Researcher: The target is 30S ribosomal protein S15 from Mycoplasma, with this sequence: MSTQSSVNCGDYVFQLQSVWKQIKKLQVHLKQNKKDYYGKLALAKLLSKRRKFLNYLKSKSFDDYQKVIREQSSKSKVVSS

The starting antibody Fv is: VH: QVQLVQSGAEVKKPGASVKVSCKASGYTFTDSVMHWVRQAPGQGLEWMGYIVAASGETKYHQNFKDRVTMTRDTSISTAYMELSRLRSDDTAVYYCARHDLSSDDFEGMTYWGQGTTVTVSS VL: DIVMSQSPSSLSASVGDRVTITCKSSQSLYYSPYKKNALAWYQQKPGKSPKLLIYWASTRASGVPDRFSGSGSGTDFTLTISSLQPEDFATYYCQQYYQDPTFGQGTKLEIK

Structure prediction before any mutation:
Amino acid sequence: MSTQSSVNCGDYVFQLQSVWKQIKKLQVHLKQNKKDYYGKLALAKLLSKRRKFLNYLKSKSFDDYQKVIREQSSKSKVVSS
Amino acid sequence: QVQLVQSGAEVKKPGASVKVSCKASGYTFTDSVMHWVRQAPGQGLEWMGYIVAASGETKYHQNFKDRVTMTRDTSISTAYMELSRLRSDDTAVYYCARHDLSSDDFEGMTYWGQGTTVTVSS
Amino acid sequence: DIVMSQSPSSLSASVGDRVTITCKSSQSLYYSPYKKNALAWYQQKPGKSPKLLIYWASTRASGVPDRFSGSGSGTDFTLTISSLQPEDFATYYCQQYYQDPTFGQGTKLEIK
Repeated sequence: MSTQSSVNCGDYVFQLQSVWKQIKKLQVHLKQNKKDYYGKLALAKLLSKRRKFLNYLKSKSFDDYQKVIREQSSKSKVVSS
Repeated sequence: QVQLVQSGAEVKKPGASVKVSCKASGYTFTDSVMHWVRQAPGQGLEWMGYIVAASGETKYHQNFKDRVTMTRDTSISTAYMELSRLRSDDTAVYYCARHDLSSDDFEGMTYWGQGTTVTVSS
Repeated sequence: DIVMSQSPSSLSASVGDRVTITCKSSQSLYYSPYKKNALAWYQQKPGKSPKLLIYWASTRASGVPDRFSGSGSGTDFTLTISSLQPEDFATYYCQQYYQDPTFGQGTKLEIK
């Protein structure tokens, strides 16, 4: 029994969460390392990857798409240190 | 096939501006960063900056920061580099170069345009 | 800016020779988050745009013949062509991307 959101879309939701963690970590690093050229391009790559995953998820399960967007907005950057 | 096609050669006088275009095809334009690199006659390569195609965010090398503007038009998959207050030592071939953001590997500038010769003379 | 110094500035060699080009940076290029050196090599033939050969110091770009290899770490890097071919006549540039990119001054390789 396939559902439109659980089996295939769950892998994308997991990957989006992983990519989001990497984005947030890299953003903190870049605030402290403003000359890190490669880090800035790596961030651009992660943002592009997130966009692609979000576009796919939106086309396959709008509900899961909305959950991810809402979750990642509510996890807006909380300053450590 | 990935192609980057640049606008034609330009002859300018000192003090003028030049705007070079770079039209991309064969890939999703917004999946990339576009770099601009120049090469003066008989000289090596000099990085000028980049623009992130999706966001329009730019980073300019300090040497060009006050004279260069990089833009793009995503509707026609085209990047632009404008250099103002031209001097004779700005005479060079100007290249656009693509950095693919969709690859799992962090490759550098993998595809280059054919170059645009800009000559600055009085 | 990180200064990149290449050696030699020019070089003549015969088809079949092993060729070595060196590149030295003014500071370490070791990018600790990925445990790799942020260095690339490009080939430029006369009248043509540059072509990426090597990135991360030793990773060969797609479609690049396996006679091209890169090595080195920290501040000292080497491009090796194990058996020179006629089509390898070109100028070679190293490039760091540890910070805002800078290129070496180039090494012109001429075939005898």

Modeller: All the structures and binding effects here come from computation rather than measurement.

Researcher: Numbering each chain sequentially, with H: for heavy and L: for light, what does L:D100P in CDR-L3 do?

Modeller: The starting design has no reliable placement on the target, so the contacts of L:Asp100 are unknown. The candidate scores level with the start, which remains the current lead. The proline only grazes target Lys35 and Tyr37, apparently too lightly to matter.

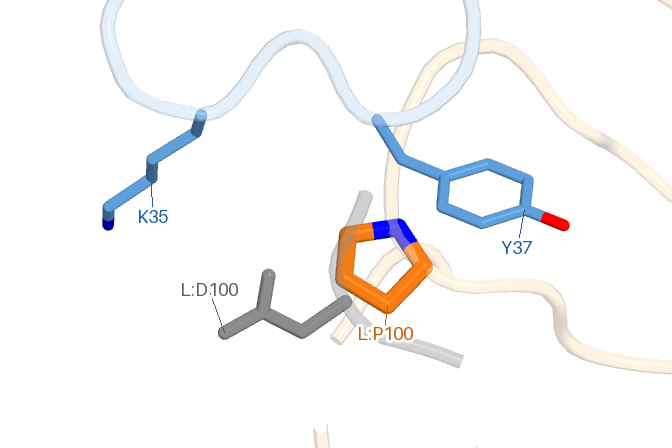
L:D100P is shown with target Lys35 and Tyr37, with the old side chain gray, the new one orange and target residues blue. The close-ups each come from a single predicted structure, whose polar contacts are dashed; a bond that most other predictions lack is treated as absent in the text.

Researcher: What about L:Y31F, which removes a hydroxyl from CDR-L1?

Modeller: The partners of L:Tyr31 are likewise unresolved. This swap is predicted to weaken binding and is dropped. The phenylalanine cannot be placed reliably either, but since the ring is retained, the hydroxyl may be what is missed.

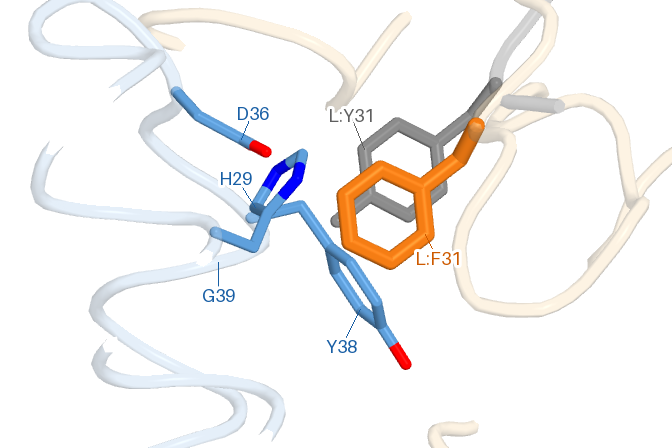
L:Y31F is shown with target His29, Asp36, Tyr38 and Gly39.

Researcher: How does H:D105Q in CDR-H3 fare?

Modeller: What H:Asp105 touches is uncertain. Trading its charge for a neutral amide leaves predicted binding about the same, and the current lead stays. The glutamine makes no consistent target contact, which may explain the indifference.

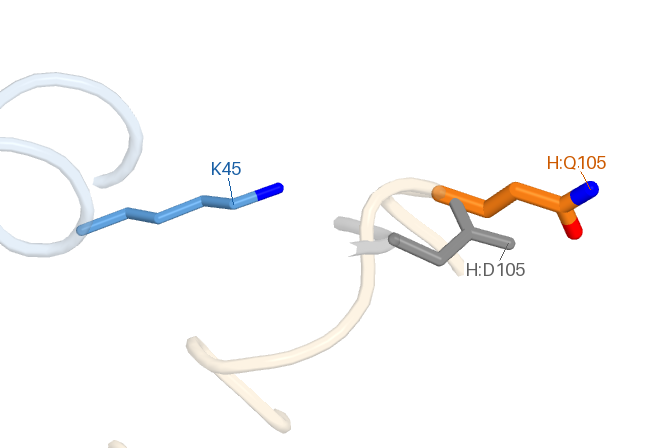
H:D105Q appears with target Lys45.

Researcher: And putting an aromatic ring into CDR-L3 with L:Q99Y?

Modeller: No partners can be assigned to L:Gln99 in the start. The candidate scores about even with the current lead and is set aside. Its placement is also doubtful, so contacts offer no explanation.

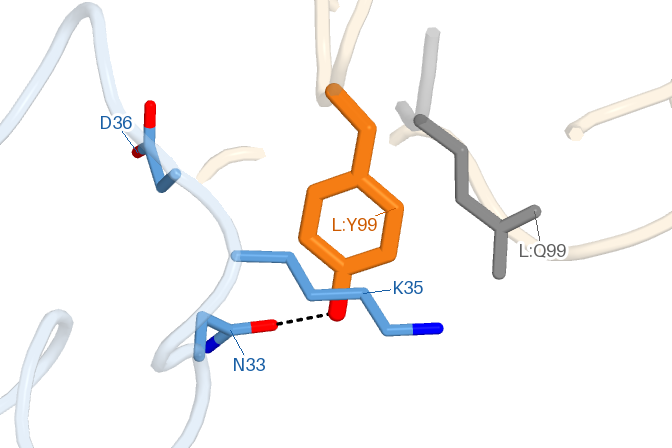
L:Q99Y is shown with target Asn33, Lys35 and Asp36, with the old binder overlaid on the new pose.

Researcher: H:L101I moves a side-chain branch in CDR-H3. Does that register?

Modeller: The surroundings of H:Leu101 are unsettled. Predicted binding is essentially unchanged, so leucine stays. Isoleucine just brushes target Leu41 and Lys45, and the two hydrophobic side chains may be too alike to make a difference here.

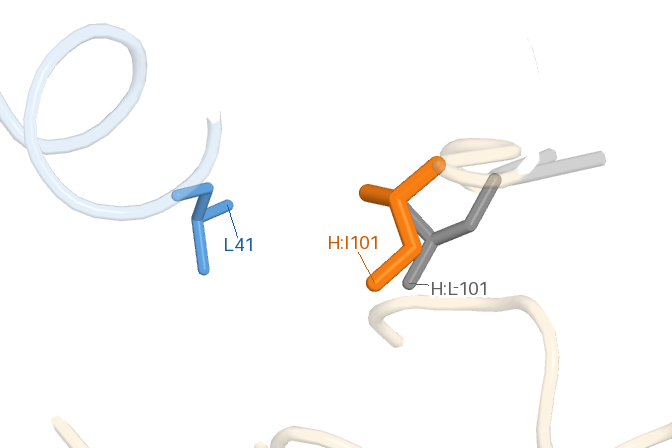
H:L101I is shown with target Leu41, with the old binder superimposed on the new pose.

Researcher: What happens with H:D31W, from a small acid to a large aromatic in CDR-H1?

Modeller: H:Asp31 has no dependable contacts to compare against. The candidate scores on a par with the current lead and is not kept. The tryptophan rests against target Lys52, plausibly along its hydrocarbon stem, but that seems insufficient to improve the interface.

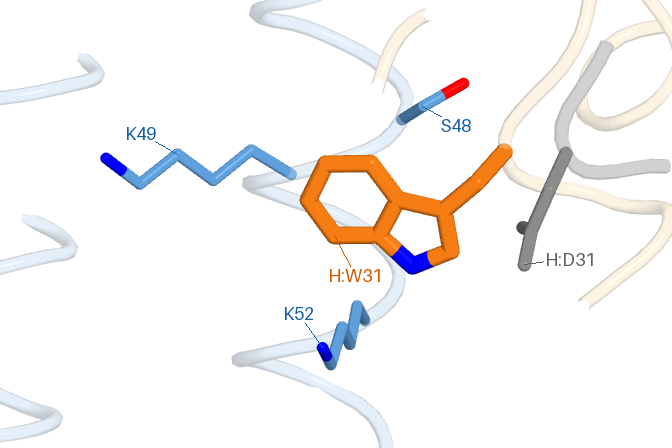
H:D31W appears with target Ser48, Lys49 and Lys52.

Researcher: Does enlarging a CDR-L3 ring with L:Y98W change anything?

Modeller: Where L:Tyr98 lies relative to the target is unclear. The swap is predicted to be neutral, and tyrosine stays. This complex is also too uncertain to suggest a reason.

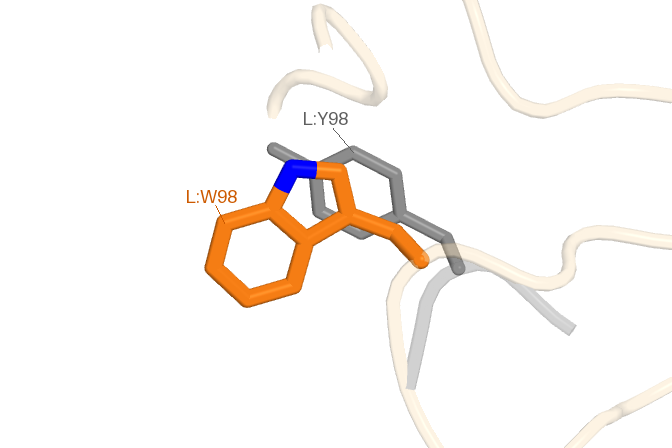
L:Y98W is shown with no target residue near enough to draw.

Researcher: And a larger ring in CDR-H3, with H:F106W?

Modeller: The start does not establish what H:Phe106 touches. The candidate roughly ties with the current lead, which stands. With no trustworthy pose for the tryptophan, there is no telling whether its extra surface is used.

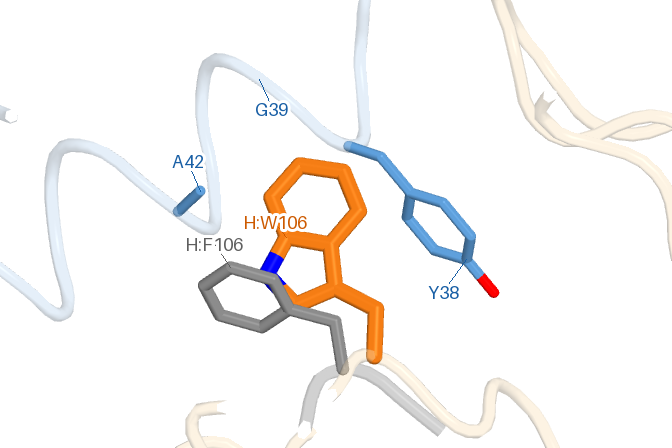
H:F106W is shown with target Tyr38, Gly39 and Ala42, with the old binder overlaid on the new pose.

Researcher: What if that position becomes aliphatic, with H:F106I?

Modeller: Against the same unplaced phenylalanine, predicted binding again holds steady, and the swap is left behind. Isoleucine makes only glancing contact with target Lys45. Side-chain shape here may count for little while the binder as a whole is poorly seated.

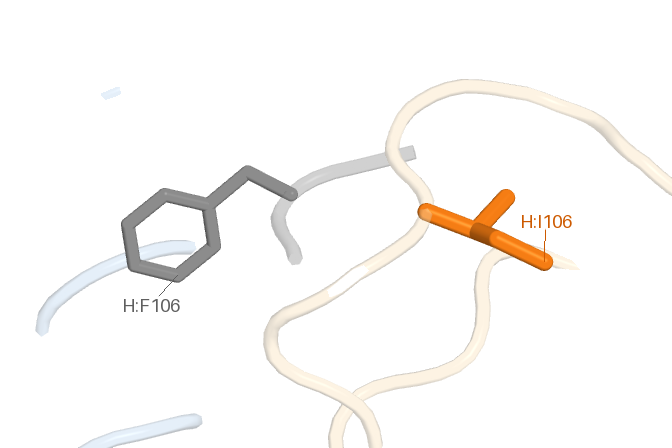
H:F106I is shown with the old binder overlaid on the new pose and no target residue in drawing range.

Researcher: How about H:S103T, adding a methyl group in CDR-H3?

Modeller: The contacts of H:Ser103 are undetermined. The candidate scores neither above nor below the current lead to any real extent, so serine stays. The swap is chemically mild, but the pose remains too doubtful to explain the result.

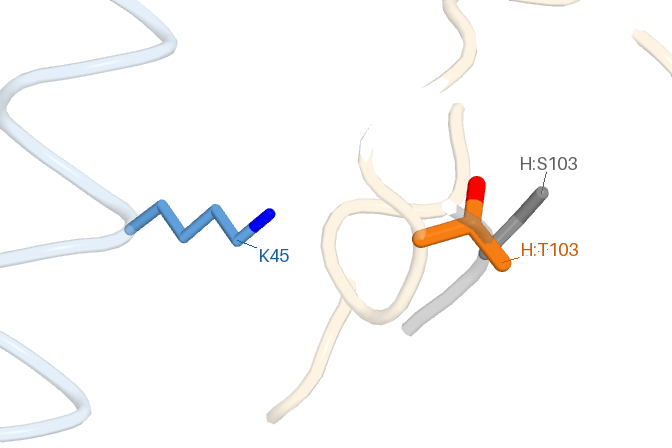
H:S103T appears with target Lys45, with the old binder superimposed on the new pose.

Researcher: Back in CDR-L1, what does L:Y31W do?

Modeller: L:Tyr31 still has no defined partners. This candidate scores below the current lead and is discarded. It gives no dependable pose, but phenylalanine and tryptophan both lack the tyrosine hydroxyl, which suggests that an aromatic ring alone is not enough here.

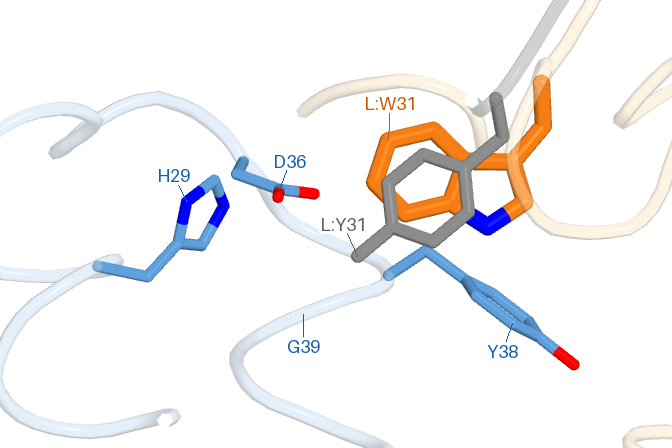
L:Y31W is shown with target His29, Asp36, Tyr38 and Gly39.

Researcher: H:A54D puts a negative charge into CDR-H2. How does it fare?

Modeller: Whether H:Ala54 touches the target is unknown. The swap is predicted to strengthen binding, and this candidate becomes the current lead. H:Asp54 hydrogen-bonds to target Ser48 and lies against target Arg51, forming a salt bridge with it. Those two residues sit about a helical turn apart, so one carboxylate can reach both. That probably supplies an anchor that alanine's methyl group cannot.

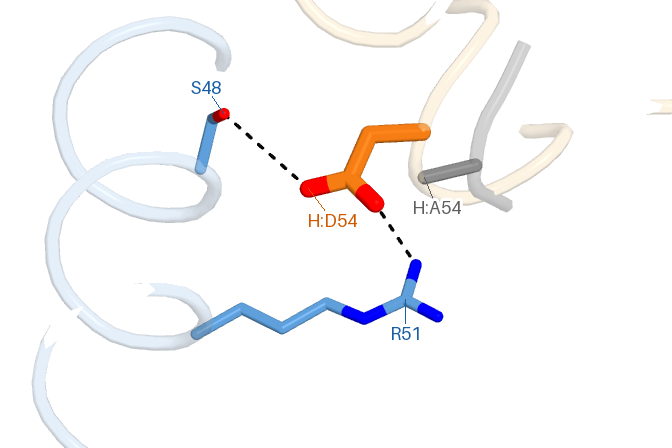
H:A54D is shown with target Ser48 and Arg51.

Researcher: With H:Asp54 in place, what does L:Y97Q in CDR-L3 do?

Modeller: L:Tyr97 sits against target Tyr37. The candidate scores far above the current lead and replaces it. Glutamine keeps contact with target Tyr37, and also packs against and hydrogen-bonds to target Tyr38. Elsewhere, H:His35 and H:His99 gain hydrogen bonds to target Tyr37, and H:His99 also presses against it, while L:Tyr34 loses contact with target Tyr38. The likely reading is that a slimmer, polar side chain lets the target's paired tyrosines settle between the heavy and light chains, so the benefit spreads beyond the swapped residue.

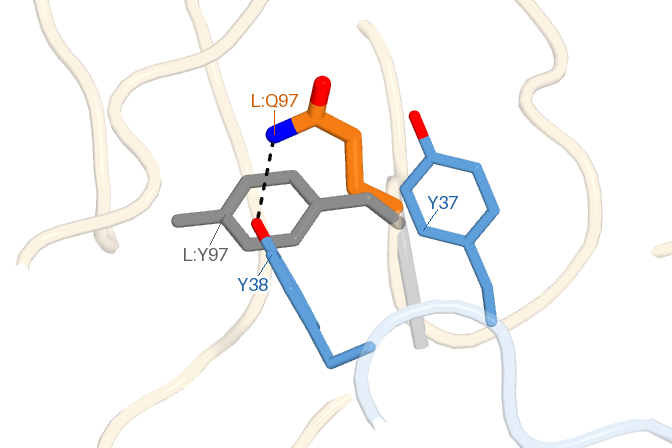
L:Y97Q is shown with target Tyr37 and Tyr38.

Researcher: On top of those two swaps, what about H:H99Q in CDR-H3?

Modeller: H:His99 hydrogen-bonds to target Tyr37 and packs against both it and target Leu41. Predicted binding strengthens, making this the current lead. Glutamine preserves the hydrogen bond but gives up the packing. A backbone hydrogen bond between H:Leu101 and target Lys45 also goes, as does the contact of L:Ala38 with target Tyr38. These losses do not explain a gain, though a flexible amide might make the retained hydrogen bond with less strain than a ring.

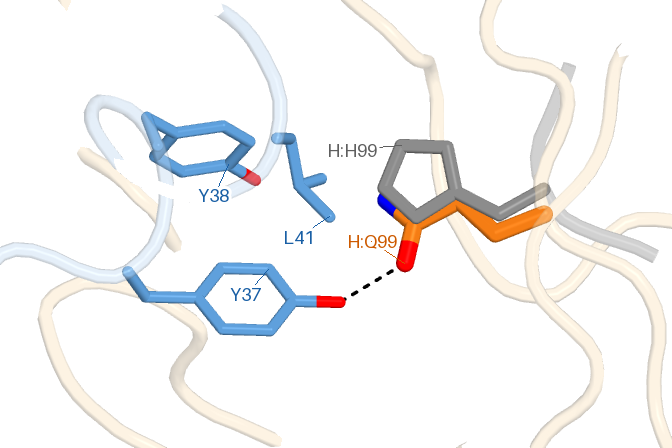
H:H99Q appears with target Tyr37, Tyr38 and Leu41.

Researcher: Does lengthening the CDR-H1 acid with H:D31E matter?

Modeller: In the current lead, H:Asp31 forms a salt bridge with target Lys52. The candidate scores about the same, so aspartate stays. Glutamate makes the same bridge, and the flexible lysine can presumably accommodate either length.

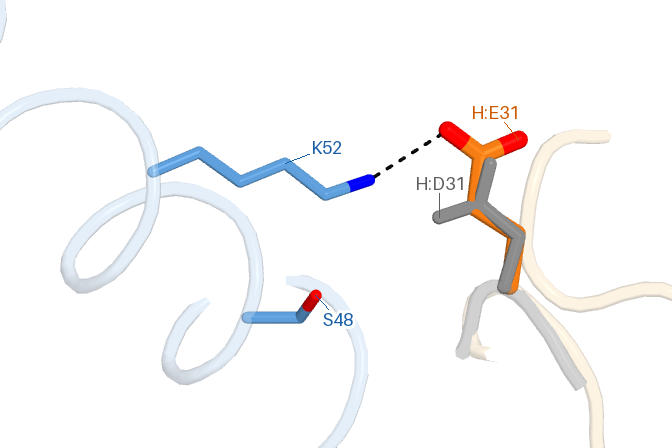
H:D31E is shown with target Ser48 and Lys52.

Researcher: What comes of L:Y98V, a smaller side chain in CDR-L3?

Modeller: L:Tyr98 only skims target Lys35, Asp36 and Tyr37. No appreciable change in binding is predicted, and the current lead stands. The valine's backbone hydrogen-bonds to the backbone of target Tyr37. Such a bond needs no particular side chain, and with tryptophan also neutral earlier, this position seems tolerant.

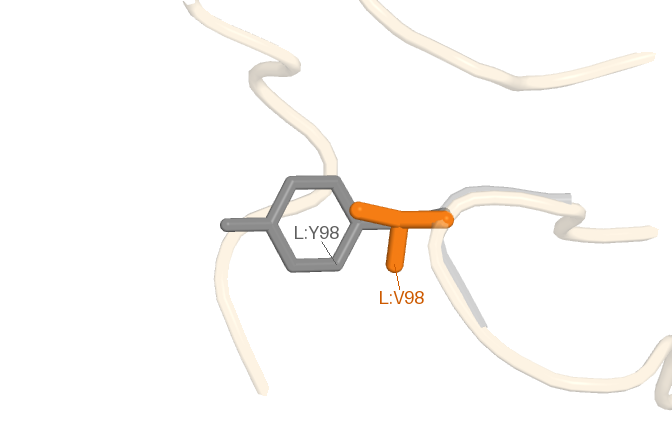
L:Y98V is shown with no target residue close enough to include.

Researcher: And a smaller side chain in CDR-L2, with L:W56V?

Modeller: L:Trp56 lies against target Tyr38. The swap is predicted to weaken binding, so tryptophan is retained. Valine makes no lasting target contact. L:Tyr34 and L:Ala38 now touch target Tyr38, while H:Phe106 loses its packing against target Lys45. The broad indole probably gives target Tyr38 support that valine is too short to offer and the neighbours cannot fully replace.

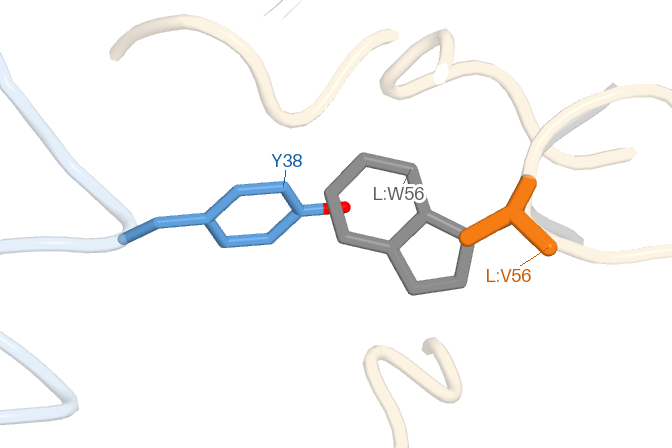
L:W56V is shown with target Tyr38.

Researcher: Which design ranks highest overall?

Modeller: The one carrying H:A54D+L:Y97Q+H:H99Q, which scores far above the start and has a confidently predicted interface. Its sequence is: VH: QVQLVQSGAEVKKPGASVKVSCKASGYTFTDSVMHWVRQAPGQGLEWMGYIVADSGETKYHQNFKDRVTMTRDTSISTAYMELSRLRSDDTAVYYCARQDLSSDDFEGMTYWGQGTTVTVSS VL: DIVMSQSPSSLSASVGDRVTITCKSSQSLYYSPYKKNALAWYQQKPGKSPKLLIYWASTRASGVPDRFSGSGSGTDFTLTISSLQPEDFATYYCQQQYQDPTFGQGTKLEIK

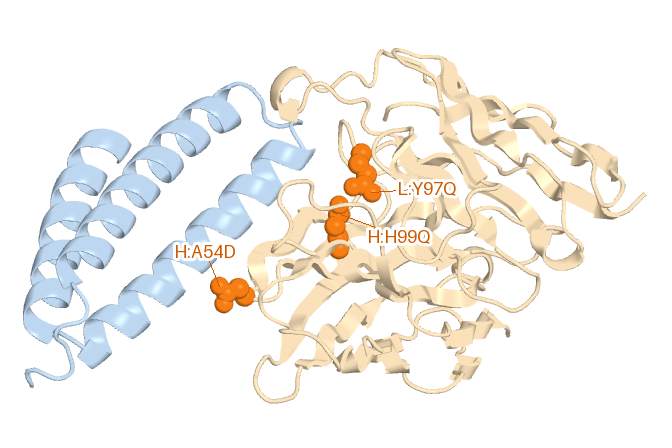
The whole final complex is shown with the target pale blue, the binder pale orange and the side chains that differ from the start as orange spheres.

Researcher: What does this target want from a binder?

Modeller: The predictions favor surrounding the target's helical Tyr37 and Tyr38 with both hydrogen-bonding groups and packing surfaces. L:Gln97 and H:Gln99 supply amides that do better than the rings they replace. H:His35, H:Tyr50 and L:Pro101 also meet target Tyr37, while the large aromatic L:Trp56 supports target Tyr38. In the final model L:Tyr31 hydrogen-bonds to target Asp36 and the backbone of target Gly39, which fits its apparent need for a hydroxyl.

Further along the helix, hydrophobic H:Leu101 and H:Phe106 cover target Leu41 and nearby alanines, and H:Ser102 and H:Ser103 make backbone hydrogen bonds to target Lys45. Beyond them, the predictions favor an acid, H:Asp54, facing target Ser48 and Arg51. Either H:Asp31 or H:Glu31 can pair with target Lys52.

They argue against replacing L:Tyr31 with other aromatics, shrinking L:Trp56 to valine, or restoring the bulky L:Tyr97. Most of the neutral swaps come from a design with no settled pose, so they do not show that those positions are free to vary in the final interface.